# A minibinder for a class I and II aminotransferase

The target was aminotransferase class I and II from Gammaproteobacteria.

Target sequence: MDRRSDLLRLSNEVVRPFYQRRVGETIALIRRYLSPEQCLIHKPEGAIFLWLWFKDLPITTELLYQRLKKRGVLMVPGHYFFPGLEQDWPHAHQCLRMNYVPEPDKIERGIAILAEEIEKAMAHG

Starting binder: SNDDLPIFFINRYDVLAILSIAERKLSKEQYEEIIRELKEAGFDPDDIEDKGIKYSKKLIEVIIKLLDLLRNN

Binding was never measured: every structure and outcome here came from a computational prediction.

## The binder's loop and helices

The I7V, D14S mutant was predicted to bind far less strongly than the starting design, which remained the current lead. In the binder's loop, I7 had made backbone hydrogen bonds to target G72 and L74, while D14 in helix 1 had formed a salt bridge with target R97. Uncharged serine cannot replace that bridge, but the mutant could not be placed reliably, and either substitution may have been responsible.

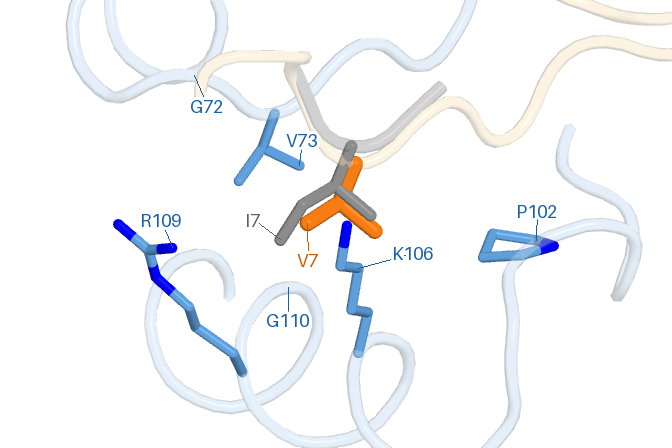
I7V near target G72, K106 and R109, with the old side chain gray, the new one orange and target residues blue. These views use one predicted model apiece and draw its polar contacts as dashes; the text counts only contacts that most of the models share.

Next came L70F with R71E, giving a looser predicted binder than the current lead. In helix 3, F70 still lay against target Y80, but E71 lost arginine's contact with that ring and its salt bridge to target E62. Setting one negative charge beside another plausibly contributed.

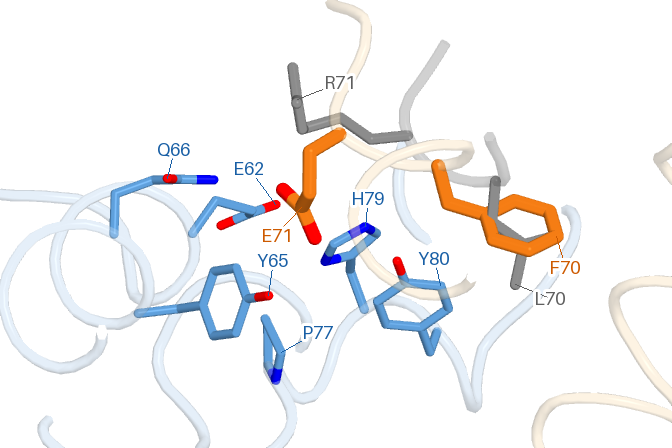
R71E and L70F near target E62, Y65 and Y80.

For Y13E with D14L, the predicted effect on binding was strongly unfavorable. Binder Y13 had rested against target I48, and D14 had paired with target R97. No dependable complex emerged, so the lost ring and the lost salt bridge both remained suspects.

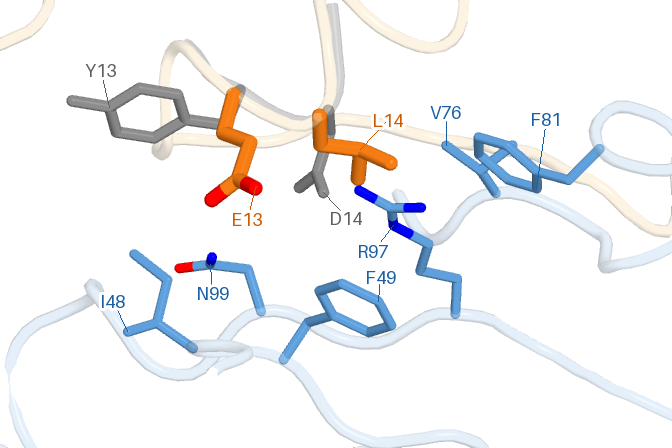
D14L and Y13E, with the mutant overlaid on the earlier design's pose, near target I48, R97 and N99.

The prediction placed P6W above the current lead. Proline in the binder's loop had touched target G72 and L74; tryptophan also reached K69 and V73, suggesting that its broad ring covered more of this surface. Although binder Y13 and A17 lost their contacts, P6W was carried forward.

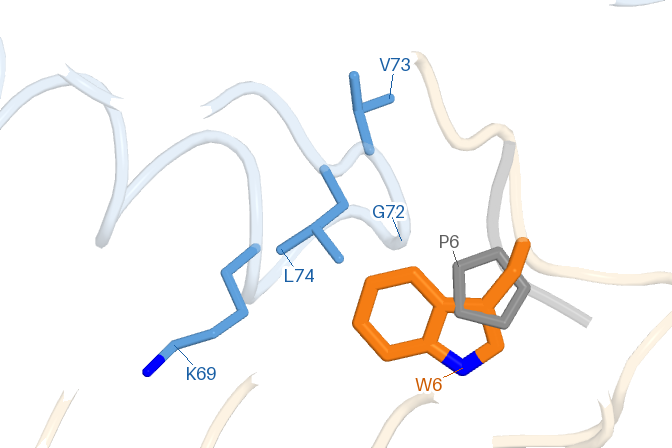
P6W beside target K69, G72, V73 and L74.

After W6Y and I7L, the binder was expected to hold on far more loosely than the current lead. The smaller Y6 no longer reached target K69 or V73. L7 kept the backbone hydrogen bonds but lost target G110. Leucine branches differently from isoleucine and may have fitted less well, though the two effects were not separated.

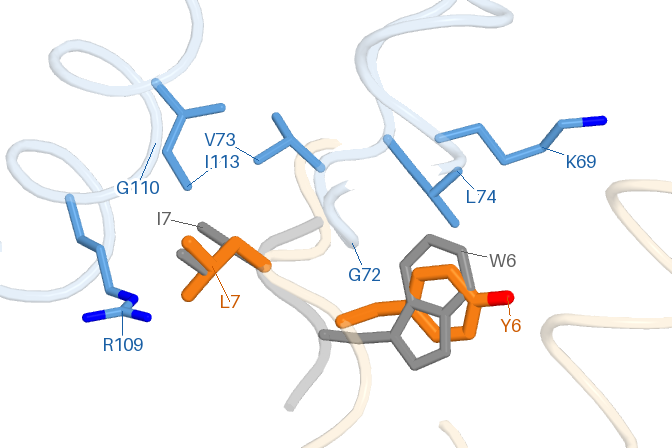
I7L and W6Y near target K69, V73, L74 and G110.

What R24I did to predicted binding was weaken it greatly. Neither residue at this helix 1 position made lasting contact with the target. Nearby, binder I21 lost target F81 while binder A17 gained it. The contacts did not explain so large a drop.

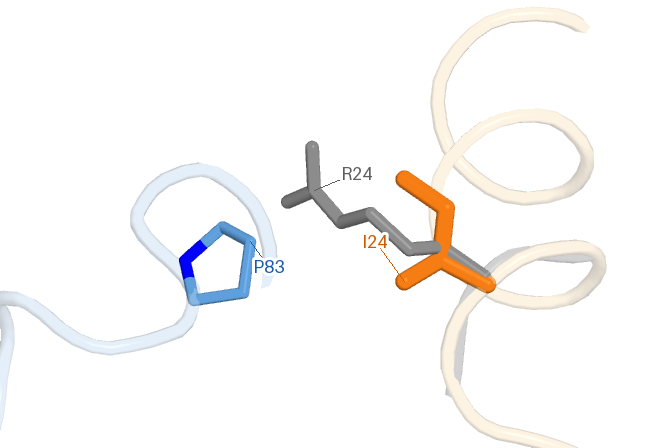
R24I near target P83.

The N11G, L70I mutant was predicted to bind more strongly and became the current lead. Binder N11 had leaned on target N99, whereas glycine only grazed N99 and V101, and binder D14 gained a hydrogen bond to N99. I70 kept leucine's contact with target Y80. Glycine may have made room at the end of the loop, but neither substitution was tried alone.

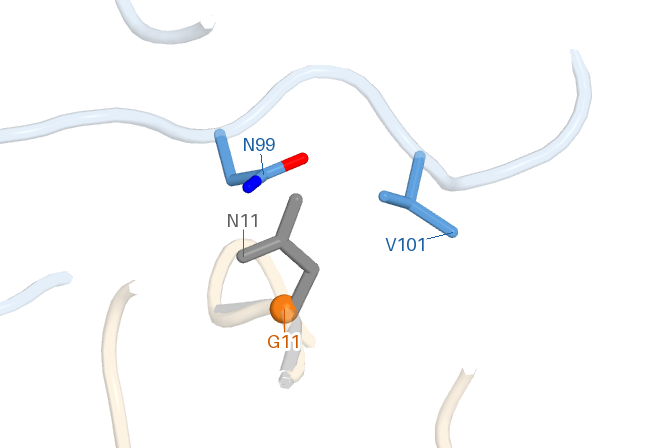
N11G near target N99 and V101, with the old binder overlaid on the new pose.

## Around target L74

With G52E and I64E, the result was a much looser modelled binder than the current lead. Binder position 52, in a loop, had no persistent target contact either way. In helix 3, I64 had touched target K69 and L74, but glutamate kept only K69. A charge probably suited the hydrophobic L74 poorly, although replacing glycine could also have strained the binder.

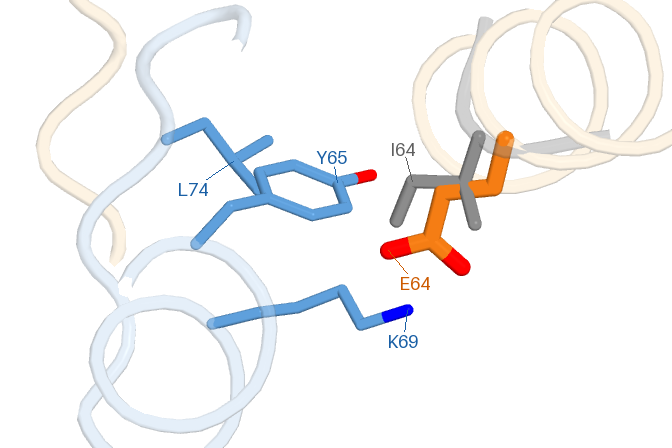
I64E beside target Y65, K69 and L74.

L5S and F9N were evaluated together, and the computed verdict was strongly unfavorable. Binder L5 had only brushed target G72, but F9 had nestled among target V73, M75, M98 and I107, its backbone hydrogen-bonded to L74 and N99. The mutant had no trustworthy bound position. Small, polar asparagine would probably leave that hydrophobic pocket poorly filled.

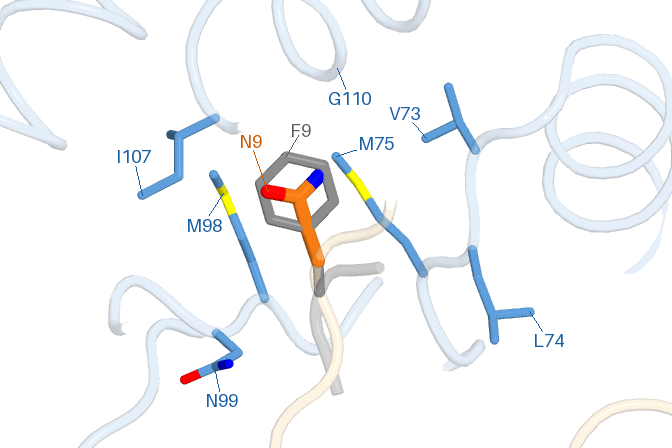
F9N among target V73, M75, M98 and I107.

The prediction put W6P below the current lead. Returning to proline kept target G72 and L74 but gave up K69, and binder L67 lost target V76. This fitted the idea that tryptophan's reach helped in this setting, and W6 stayed.

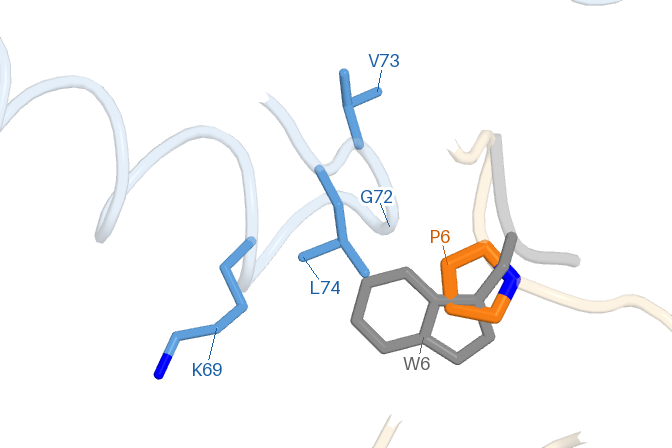
W6P beside target K69, G72, V73 and L74.

After F8M, the binder was predicted to grip more tightly, and this mutant became the current lead. Both side chains at this loop position lay against target L74. Binder W6 gained a backbone hydrogen bond to target K106, while binder I18 lost target V76. Flexible methionine may have let the loop settle better than the rigid ring had.

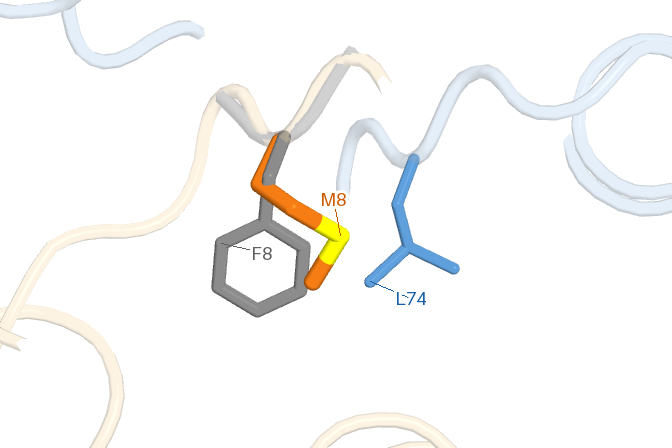
F8M against target L74.

Together, F9Y and L67F sharply weakened predicted binding. Binder F9 had occupied the hydrophobic pocket, and L67 in helix 3 had met target Y65, V76 and Y80. With no reliable complex to inspect, a buried hydroxyl at position 9 and crowding at position 67 were both plausible causes.

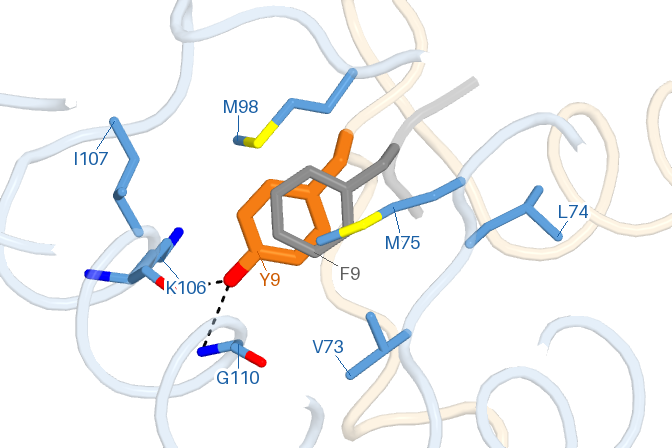
F9Y among target V73, M75, M98 and I107.

## Helix 3 beside target E62 and Y80

The W6Y, R71F mutant was predicted to bind far less strongly than the current lead. Y6 lost tryptophan's contact with target K69 and the backbone hydrogen bond to K106. F71 touched target E62, H79 and Y80, but lacked arginine's salt bridge to E62 and hydrogen bond to Y80. Either site could have accounted for the drop.

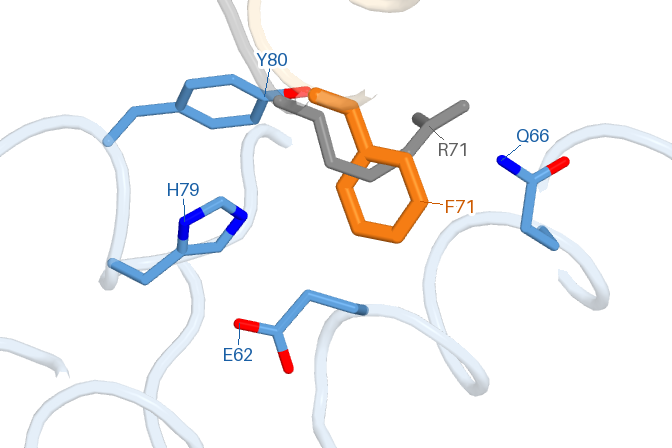
R71F near target E62, Q66, H79 and Y80.

Then R71F was evaluated alone, and it too gave a much looser predicted binder. The ring touched target E62, Y65, H79 and Y80, yet replaced neither of arginine's polar bonds. This substitution was therefore enough for a large loss, perhaps because it covered the charged E62 without offering it a partner.

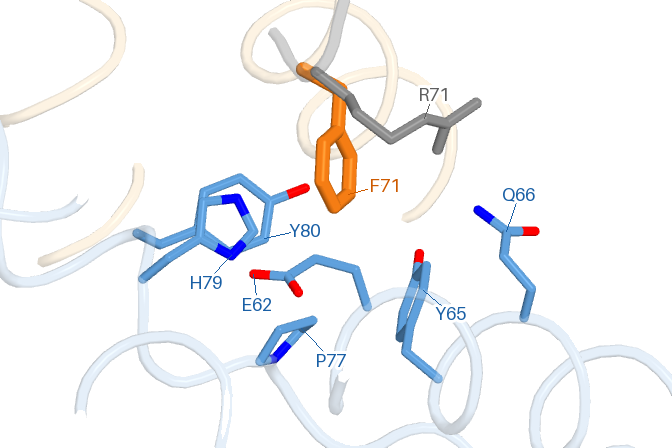
R71F near target E62, Y65, H79 and Y80.

For K25N with R71H, the predicted effect was neutral, and the current lead stayed. In helix 1, K25 had skimmed target P83 and E86, and asparagine skimmed only P83. H71 remained against target E62 and Y80 without the salt bridge or hydrogen bond. That suggested the bridge was dispensable if the side chain remained polar, although K25N could have masked a cost.

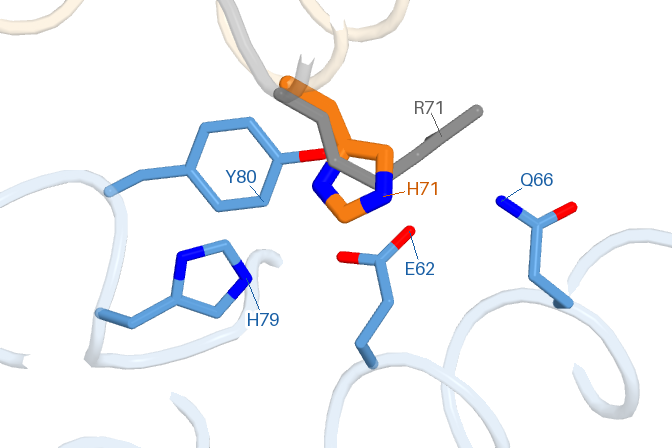
R71H near target E62, H79 and Y80.

The prediction placed R71K about level with the current lead, so R71 was retained. Lysine lost the hydrogen bond to target Y80 but still touched that residue and kept the salt bridge to E62. A different long, positive side chain apparently served about as well.

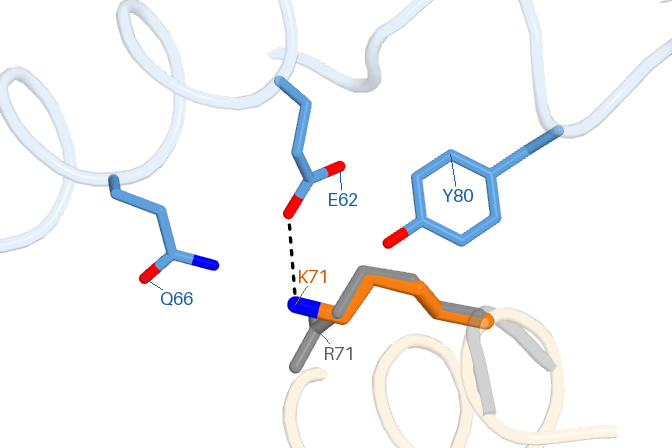
R71K near target E62, Q66 and Y80.

## The hydrophobic pocket, the loop and helix 1

After F9L and L67A, the binder was expected to hold on far more loosely than the current lead. Both substitutions removed hydrophobic bulk, one from the pocket lined by target M75, M98 and I107, the other from beside target Y65, V76 and Y80. No convincing complex was found. Staying nonpolar was apparently not enough at one or both sites.

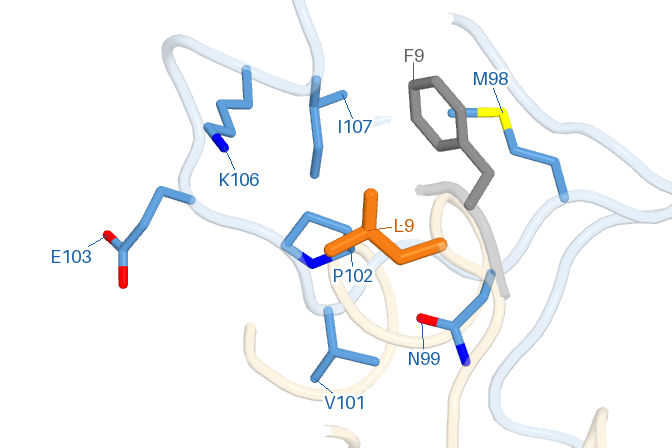
F9L, with the mutant overlaid on the earlier design's pose, near target M98, N99, P102 and I107.

What W6P and I21T did together was strengthen predicted binding, and both were carried forward. P6 touched only target G72, giving up tryptophan's wider contacts. In helix 1, I21 had rested on target F81 and P83; threonine met Y80 and P83 and hydrogen-bonded to the Y80 backbone. Binder K25 also gained a salt bridge to target E86. Since W6P alone had been unfavorable, threonine was the likelier source of the gain, but that earlier comparison preceded F8M.

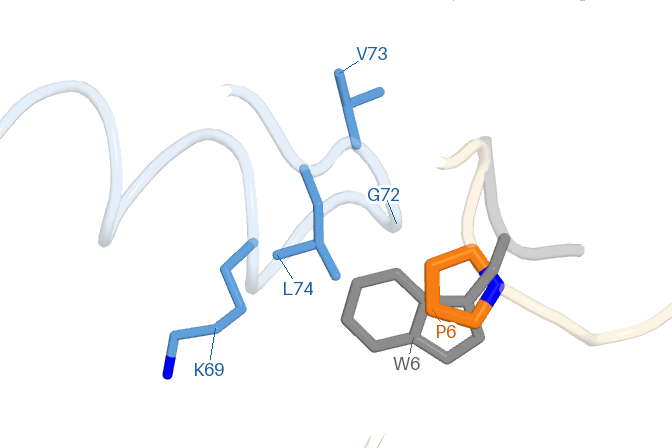
W6P near target K69, G72, V73 and L74.

The P6Y, D14W mutant was predicted to bind far less strongly than the current lead. Binder P6 had touched only target G72, whereas D14 had made a salt bridge to target R97 and a hydrogen bond to N99. The mutant could not be positioned with confidence. Bulky, uncharged tryptophan probably suited that polar site poorly, although P6Y may have contributed.

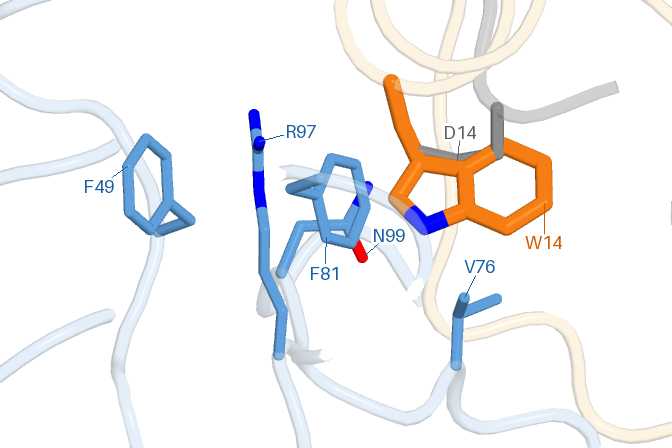
D14W near target F49, F81, R97 and N99.

## What this target wants from a binder

The best design overall carried F8M, N11G, I21T and L70I. It was predicted to bind far better than the start, with a confidently modelled interface.

Final binder: SNDDLPIMFIGRYDVLAILSTAERKLSKEQYEEIIRELKEAGFDPDDIEDKGIKYSKKLIEVIIKLLDLIRNN

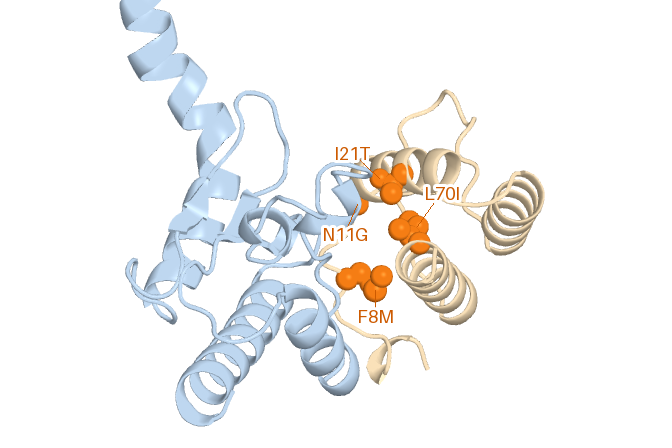
The final complex, with the target pale blue, the binder pale orange and side chains that differ from the start as orange spheres.

The predictions favored a binder loop whose backbone hydrogen-bonded to target G72, L74 and N99, with isoleucine at position 7, flexible methionine at 8 and phenylalanine at 9 filling the hydrophobic pocket. Glycine at 11 was favored together with isoleucine at 70. Tryptophan at 6 beat proline as a single substitution, but the best design did without it.

In helix 1, they favored aspartate at 14, facing target R97 and N99, and probably threonine at 21, within reach of the target Y80 backbone. In helix 3, they favored aliphatic side chains at 64, 67 and 70 against target L74, Y65 and Y80, and arginine, lysine or possibly histidine at 71 beside target E62.

The clearest substitutions to avoid were R71F and R24I, each very costly alone in the predictions. Mutants with glutamate at binder position 64 or 71 also fared worse, as did every mutant that altered I7, F9, D14 or L67, though those warnings all came from paired substitutions.